Scientist: The target is a tellurite resistance TerB family protein from unclassified Schitoviridae, possibly just one domain of it: MKHLLRKTVNQAMMLVPGSIAPENQYAKSVAALLCLVVSADYEFEPNEFNSACNFIANDTFLREHGLTKRTVEYFRTYCNEIKKVMQTDSIDFPAVQLELIAEVRDVTDEYKEQLQLLINQLYPICAGKEIEVLNRINL

The starting design is an 88-residue minibinder: SLEEDIDRVLEYLARIWAKKNYTEEEIVDSFMESLERGGLSPEDYRIVYDHVKRLEREGSAPSSFSPAERRRWRELLRALRRRLERIL

A model of the two together, with the target as the first chain:
Amino acid sequence: MKHLLRKTVNQAMMLVPGSIAPENQYAKSVAALLCLVVSADYEFEPNEFNSACNFIANDTFLREHGLTKRTVEYFRTYCNEIKKVMQTDSIDFPAVQLELIAEVRDVTDEYKEQLQLLINQLYPICAGKEIEVLNRINL
Amino acid sequence: SLEEDIDRVLEYLARIWAKKNYTEEEIVDSFMESLERGGLSPEDYRIVYDHVKRLEREGSAPSSFSPAERRRWRELLRALRRRLERIL
């Protein structure tokens, strides 16, 4: 039991170690934001995952800064961690959501306005639990 | 057991709170949502409350906690005791 508890905590805390580079943190923050939205209702639907990947692929800002591939990779990583938590015991999920929220908030001042613009673009296409999650970010 | 699950979530929350600047309300709300996801009966909420009070009284933080984690552990237990008192 104690071994399993430590393993679970370590996996939840295995969000990619913080890069100091502001653009790398922006990619992590965007990936975490989309992972929060896709997993907001405790279900992981393939259509929502694919839609988020397309959103990243089509984002002009990420493309112009060379961040598209990196952001998809972080997004897949965060989604895989969420899937593991969902497959075990959902009692851990709210704390994992807090970790993802902190990852979004870690955006540097240089990119904060850009991230807020992205958040604002998500509101009209989100509903229910997704809106509740967006409201918790509070940049 | 319920107490073991509660200990796991409390330890996790204390560790992440020691690393990141969450508000007390956010941390407490996260714990309360974990309880809701657990499907607890009213009797189970009483068990959680008694357990939280015991941990707070005894200062029974995990031996591996850093000073920062131990400080957040104590703050978390106090905040949870107060929240649970309002509900029960």
């Amino acid at each position: 039991m104690k071994h399993l508890l430590r393993k679970t905590v370590n996996q939840a805390m295995m969000l990619v170690p913080g890069s100091i580079a502001p653009e790398n943190q922006y990619a992590k923050s965007v990936a975490a934001l989309l992972c929060l939205v896709v997993s907001a209702d405790y279900e992981f639907e393939p259509n929502e995952f694919n839609s988020a990947c397309n959103f990243i692929a089509n984002d002009t800002f990420l493309r112009e800064h060379g961040l598209t591939k990196r952001t998809v990779e972080y997004f897949r990583t965060y989604c895989n961690e969420i899937k593991k938590v969902m497959q075990t015991d959902s009692i851990d999920f709210p704390a994992v959501q807090l970790e993802l929220i902190a990852e979004v908030r870690d955006v540097t001042d240089e990119y904060k306005e850009q991230l807020q613009l992205l958040i604002n673009q998500l509101y009209p296409i989100c509903a229910g639990k997704e809106i509740e999650v967006l409201n918790r970010i509070n940049l | 057991s319920l107490e073991e699950d509660i200990d796991r979530v409390l330890e996790y929350l204390a560790r992440i709170w020691a690393k990141k600047n969450y508000t007390e309300e956010e941390i407490v709300d996260s714990f309360m949502e974990s309880l809701e996801r657990g499907g607890l009966s009213p009797e189970d909420y009483r068990i959680v409350y008694d357990h939280v009070k015991r941990l707070e009284r005894e200062g029974s933080a995990p031996s591996s906690f850093s000073p920062a984690e131990r400080r957040r552990w104590r703050e978390l237990l106090r905040a949870l005791r107060r929240r649970l008192e309002r509900i029960l």

Where does it sit?

Colleague: All structures and binding effects here are predictions, not measurements. The binder lays its first two helices and their connecting loop over a mostly helical site. The target offers a nonpolar strip of Ile91, Pro94, Ala95, Leu98 and Ala102, bordered by charged Asp92, Glu99, Arg105 and Asp106, with Tyr42 on a nearby loop. Each candidate carries mutations in the binder and is compared with the working design, the best one so far.

Scientist: What happens with K19E and R37F?

Colleague: Computed binding goes down. Binder position 19, in helix 1, has no steady target contact as lysine or glutamate. In helix 2, Arg37 rests against target Tyr42, and phenylalanine keeps that contact while adding target Pro94. The contacts don't explain the decline, and either mutation could be responsible.

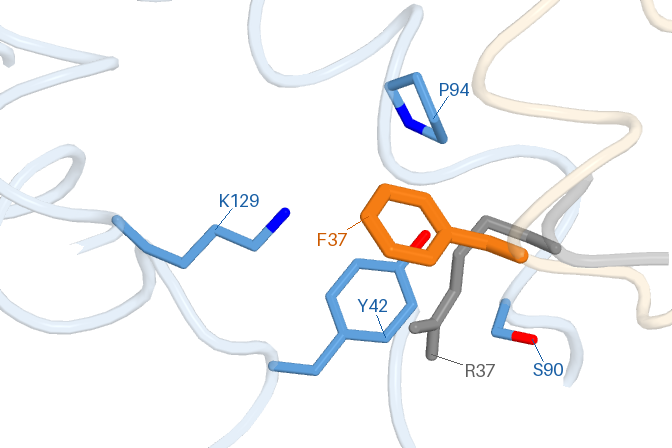
R37F near target Tyr42 and Pro94, with the old side chain gray, the new one orange and target residues blue. Only one of the repeated predictions is pictured each time, with dashes for its possible hydrogen bonds; the discussion ignores those that don't recur across predictions.

Scientist: And Y12L with Y22R?

Colleague: Predicted binding is much weaker, and no reliable placement emerges. Binder Tyr12, in helix 1, lies against target Val9, Ala95 and Glu99 and hydrogen-bonds to that glutamate. Binder Tyr22, in the loop, covers target Leu98 and Ala102. Leucine cannot make the hydrogen bond, and arginine brings charge to a nonpolar patch, so both are plausible causes.

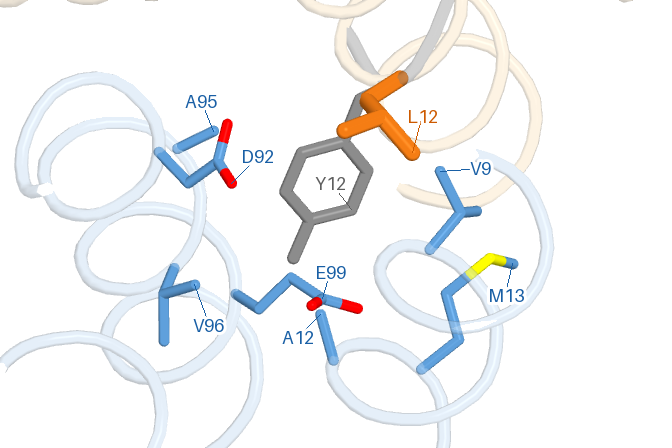
Y12L laid onto the earlier pose, near target Ala95 and Glu99.

Scientist: How about I16R and K19Y?

Colleague: This candidate is expected to be a far weaker binder, and its position on the target is uncertain. Binder Ile16, in helix 1, fits against target Leu98 and Glu99, whereas Lys19 has no steady partner. Replacing a compact nonpolar residue with a long charged one seems the likelier problem, though it isn't tested alone.

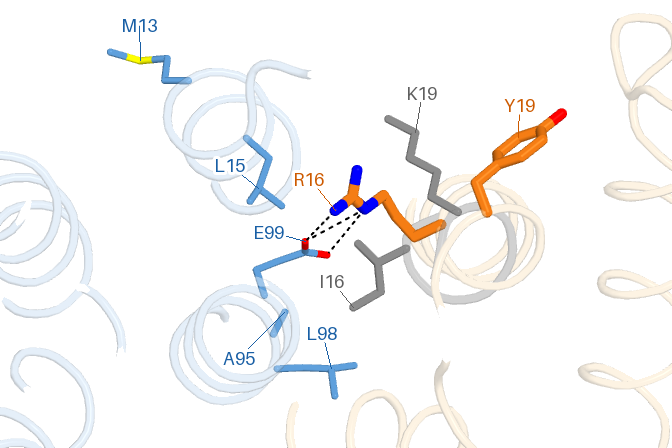
I16R and K19Y with target Ala95, Leu98 and Glu99.

Scientist: What do S30A and R37N do?

Colleague: Predicted binding is improved, and this becomes the working design. Both sit in helix 2. Ser30 hydrogen-bonds to the backbone of target Pro94 and Ala95; alanine gives that up and nestles against target Pro94 and Leu98. Asn37 stays against target Tyr42 and adds hydrogen bonds to it and to the backbone of target Ser90. Binder Tyr12 also picks up target Asp92. Alanine favors helices and suits a nonpolar surface, but the credit can't be divided.

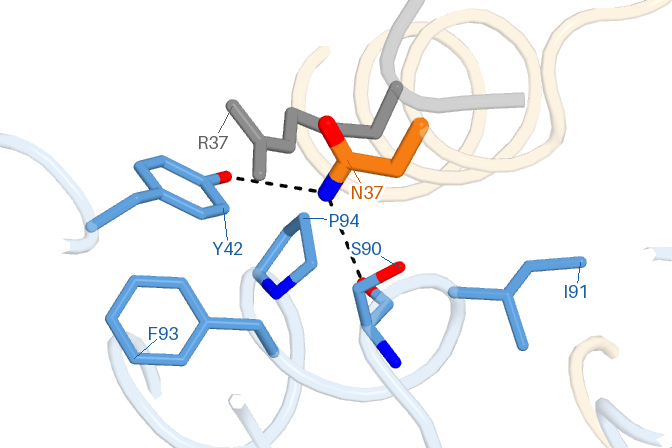
R37N with target Tyr42, Ser90 and Pro94.

Scientist: What about Y22F alone?

Colleague: Predicted binding is essentially unchanged, so Tyr22 stays. Removing the hydroxyl costs a hydrogen bond to the backbone of target Leu98, but the ring still covers target Leu98 and Ala102 and now meets Arg105. Binder Tyr12 loses touch with target Asp92. The ring appears to matter more here than the hydroxyl.

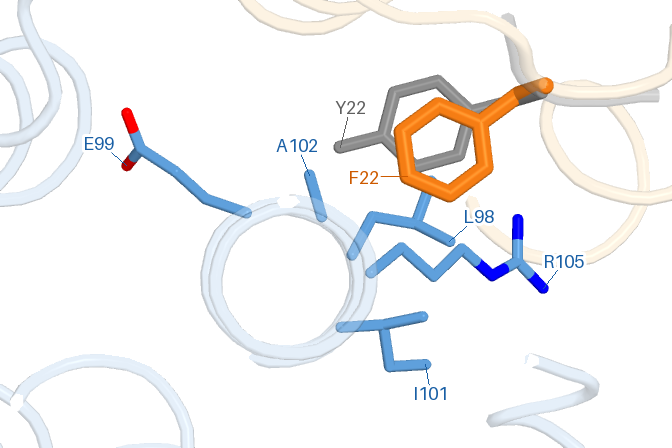
Y22F with target Leu98, Ala102 and Arg105.

Scientist: How does R8N fare with L40D?

Colleague: Computed binding goes down sharply, leaving no dependable pose. In the working design, binder Arg8 in helix 1 lies against target Arg6, a like charge, and binder Leu40, in a loop, has no steady target contact. These contacts don't explain the loss. Aspartate at 40 might disturb the binder's own fold, but that is conjecture.

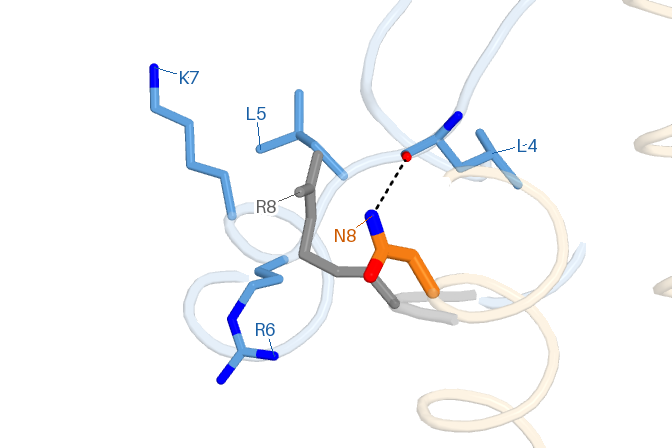
R8N near target Arg6 and Lys7.

Scientist: And Y12F with D44M?

Colleague: Predicted binding is greatly reduced, with no clear placement. Binder Tyr12 spans target Asp92, Ala95, Val96 and Glu99, and phenylalanine lacks the hydroxyl that bonds to Glu99. Binder Asp44, in helix 3, has no steady target contact. That points toward the hydroxyl, although an indirect effect of Met44 remains possible.

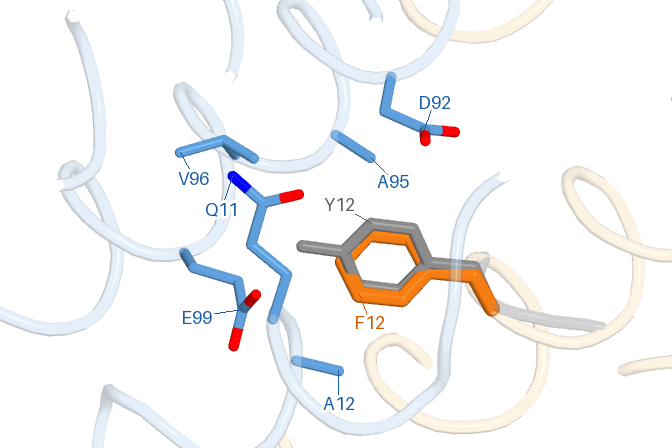
Y12F laid onto the earlier pose, with target Asp92, Ala95, Val96 and Glu99.

Scientist: What does N37V do?

Colleague: Computed binding goes up, and Val37 joins the working design. Asparagine's hydrogen bonds to target Tyr42 and Ser90 disappear, and valine simply fits against both residues. Binder Glu33 also settles against target Tyr42. This mutation stands alone, so the gain is its own. Compact nonpolar contact probably serves better here than hydrogen bonds that water could supply equally well.

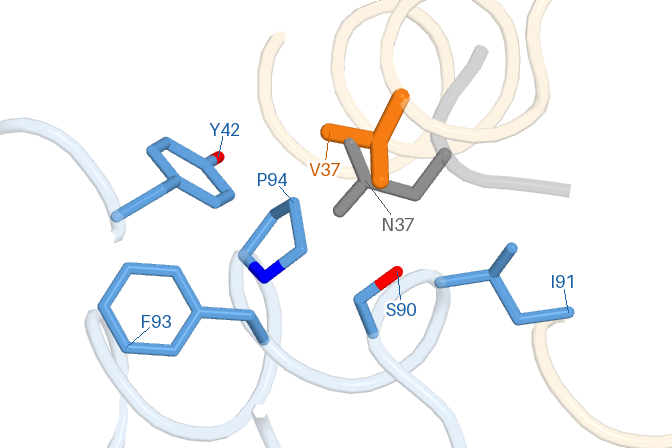
N37V with target Tyr42 and Ser90.

Scientist: What about Y12R and E26Q?

Colleague: Predicted binding is weaker. Arg12 keeps much of the tyrosine's footprint and forms salt bridges with target Asp92 and Glu99. In helix 2, however, Glu26 had a salt bridge with target Arg105, while neutral glutamine only grazes target Leu98. Binder Arg8 and Val9 gain contacts around target Asp92, but binder Ile16, Tyr22 and Ala30 each lose some along the nonpolar strip. The new salt bridges apparently don't cover the combined losses.

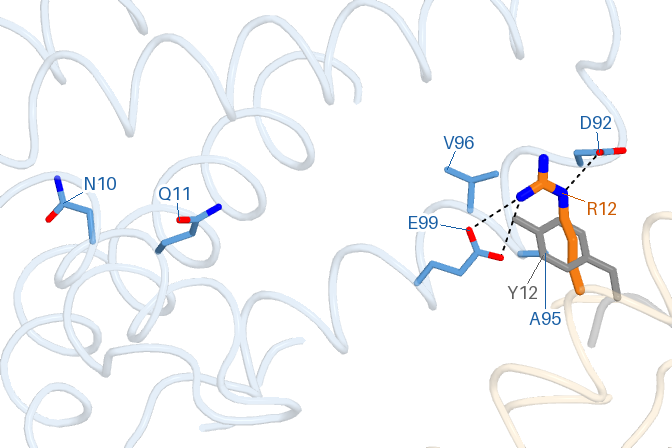
Y12R with target Asp92, Val96 and Glu99.

Scientist: And L13Q together with Y22F?

Colleague: Predicted binding stays about level, and neither mutation is kept. Leu13, in helix 1, rests on target Ala95, whereas glutamine only brushes target Ala95 and Leu98. Phe22 trades its backbone hydrogen bond for contact with target Ile101 and Arg105. Binder Ser34 gains target Pro94, while binder Ala30 loses it and Tyr12 loses target Asp92. Position 13 seems fairly tolerant, unless opposing effects cancel.

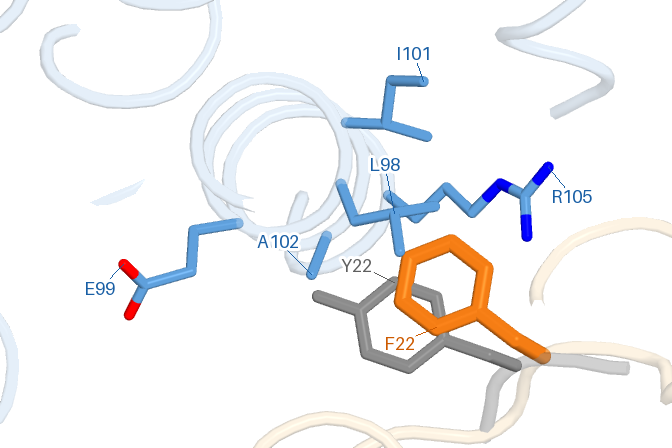
Y22F with target Leu98, Ile101, Ala102 and Arg105.

Scientist: What comes of D5R and R8W?

Colleague: The expectation is a much weaker binder, without a trustworthy pose. Both helix 1 residues touch target Ile91 in the working design, where Arg8 now forms salt bridges with target Asp89 and Asp92. Tryptophan cannot replace those, and both new side chains are bulkier. Lost charge pairing or crowding could be to blame.

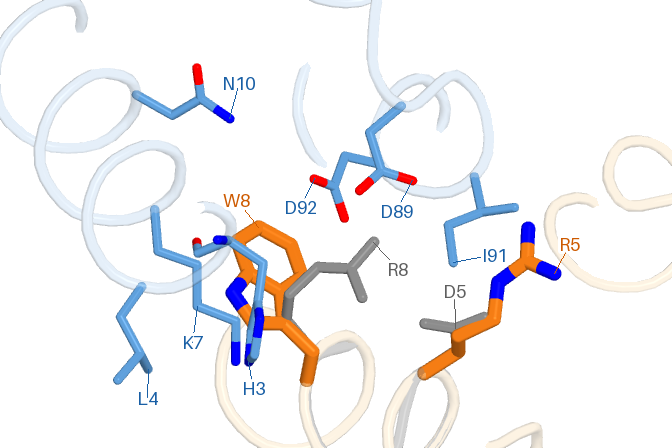
D5R and R8W laid onto the earlier pose, with target Asp89, Ile91 and Asp92.

Scientist: How about E33R and S34M?

Colleague: Predicted binding drops steeply, and the binder finds no convincing position. In helix 2, Glu33 hydrogen-bonds to target Tyr42 and lies against Pro94, while Ser34 hydrogen-bonds to the backbone of target Ile91. One mutation reverses a charge, and the other puts a long nonpolar chain where a small hydroxyl reached the backbone. Either might spoil this close fit.

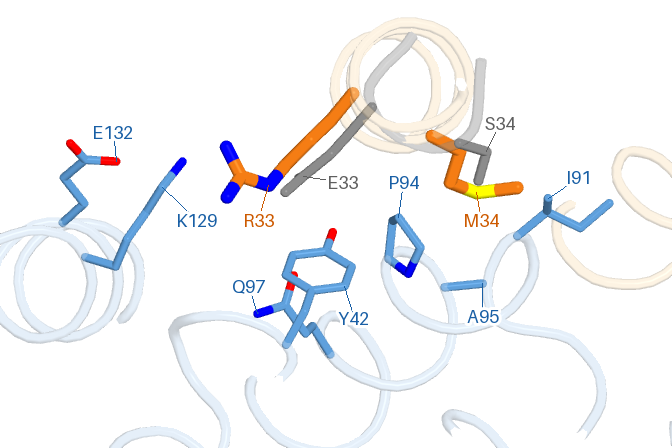
E33R and S34M laid onto the earlier pose, with target Tyr42, Ile91 and Pro94.

Scientist: What does K20Y do?

Colleague: Computed binding goes down a long way. Lys20, in the loop after helix 1, lies across target Ala102 and forms a salt bridge with target Asp106. Tyrosine keeps the Ala102 contact but loses the bridge. Elsewhere, binder Arg8 moves against the like-charged target Arg6, and binder Tyr12 loses target Asp92. The missing positive charge is the simplest explanation.

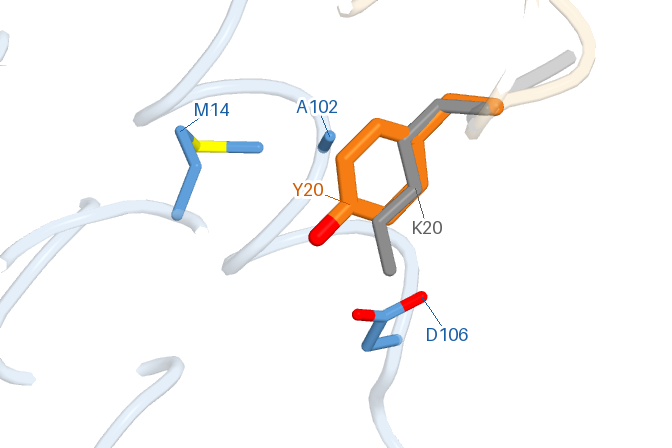
K20Y with target Ala102 and Asp106.

Scientist: And K20L?

Colleague: Predicted binding is far weaker, this time with no reliable pose. Leucine could in principle cover target Ala102, but it offers nothing to Asp106. With both an aromatic and an aliphatic replacement faring poorly, the case for lysine's charge grows.

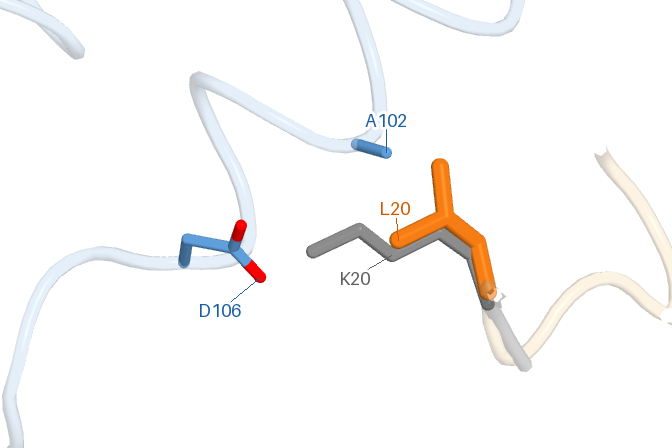
K20L laid onto the earlier pose, with target Ala102 and Asp106.

Scientist: What about V9L with Y22F?

Colleague: This candidate is expected to be a stronger binder, and both mutations enter the working design. Val9, in helix 1, rests on target Ile91, while leucine only skims target Ile91 and Asp92. Phe22 again drops its hydrogen bond and spreads over target Leu98, Ile101, Ala102 and Arg105. Binder Ser34 gains target Pro94, and binder Ile16 loses target Leu98. Y22F made little difference in earlier backgrounds, which suggests Leu9 or the combination matters. Leucine's light contacts don't explain it, though its greater preference for helices might.

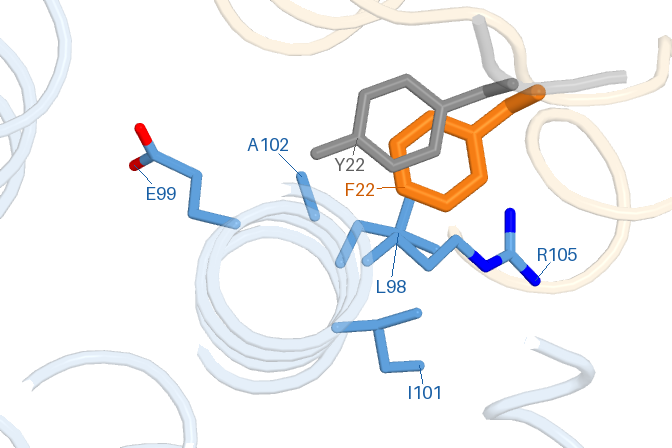
Y22F with target Leu98, Ile101, Ala102 and Arg105.

Scientist: How do R8M and Y12D fare?

Colleague: Predicted binding is heavily reduced. Arg8 only brushes target His3 in the working design, and methionine lies against target Lys2 and His3. Asp12 forms a salt bridge with target Arg6, but it gives up the tyrosine's broad contact and its hydrogen bond to target Glu99. It also puts negative charge near target Asp92, making it the likelier cause.

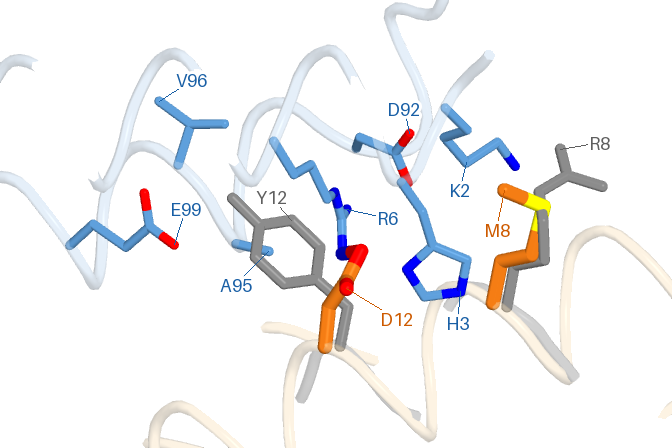
R8M and Y12D with target His3, Arg6, Asp92 and Glu99.

Scientist: And K20M with I27A?

Colleague: Computed binding goes down markedly, and the pose shifts. Met20 touches target Glu99, Ala102 and Glu103 but has no salt bridge to Asp106. Position 27, in helix 2, just grazes target Leu98 as either isoleucine or alanine. Binder Asn21 gains a backbone hydrogen bond to target Arg105 and binder Glu26 meets target Leu98, but binder Phe22 loses target Ile101 and Arg105, and binder Ile16 loses target Ala95. This fits the other replacements of Lys20, though I27A may contribute.

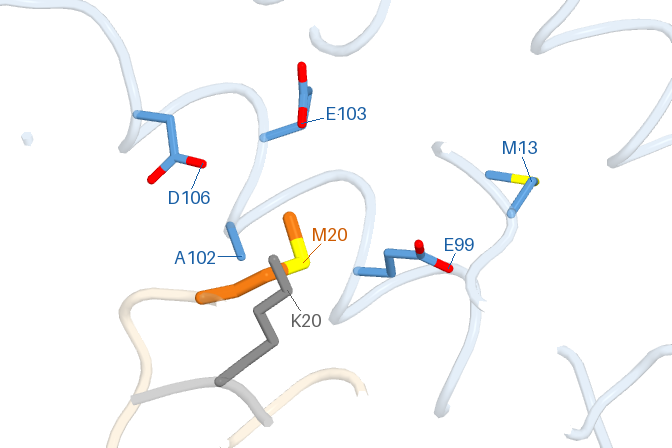
K20M with target Glu99, Ala102, Glu103 and Asp106.

Scientist: Which design comes out best overall?

Colleague: The one carrying V9L, Y22F, S30A and R37V relative to the start. Its predicted binding is far stronger than the starting design's, and its interface is modelled with confidence. Its sequence is: SLEEDIDRLLEYLARIWAKKNFTEEEIVDAFMESLEVGGLSPEDYRIVYDHVKRLEREGSAPSSFSPAERRRWRELLRALRRRLERIL

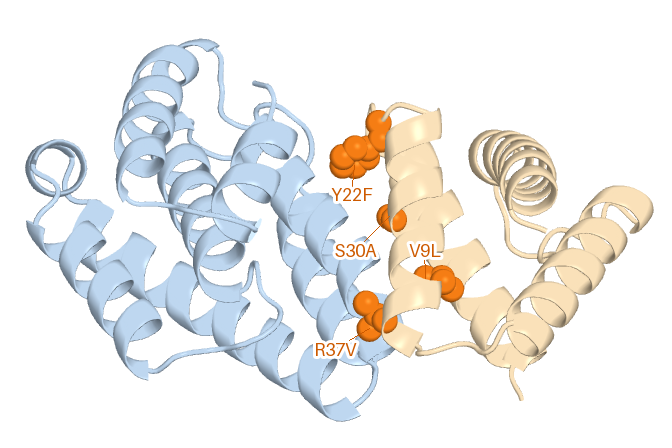
The final complex, with the target pale blue, the binder pale orange and side chains that differ from the start as orange spheres.

Scientist: So what does this target want from a binder?

Colleague: The predictions favor nonpolar cover along the target's central strip, with matched polar partners at its edges. Binder Leu13, Ile16, an aromatic ring at 22 and a small Ala30 provide the cover, while compact Val37 fits against target Tyr42 and Ser90. Leu9 accompanies a gain for reasons that remain unclear.

At the edges, the clearest preference is for binder Lys20 opposite target Asp106. The predictions also favor keeping binder Tyr12 bonded to target Glu99, binder Glu26 paired with target Arg105, binder Glu33 bonded to target Tyr42, and binder Ser34 at the backbone of target Ile91. Binder Arg8 seems worth keeping too, despite its shifting contacts. The evidence for these comes from paired mutations, so it is less firm.

They argue against neutral side chains at binder position 20, acid at 12, arginine at 16 or 22, and added bulk at 33 and 34. A new hydrogen bond or salt bridge does not by itself improve predicted binding, especially when it costs a well-fitted contact.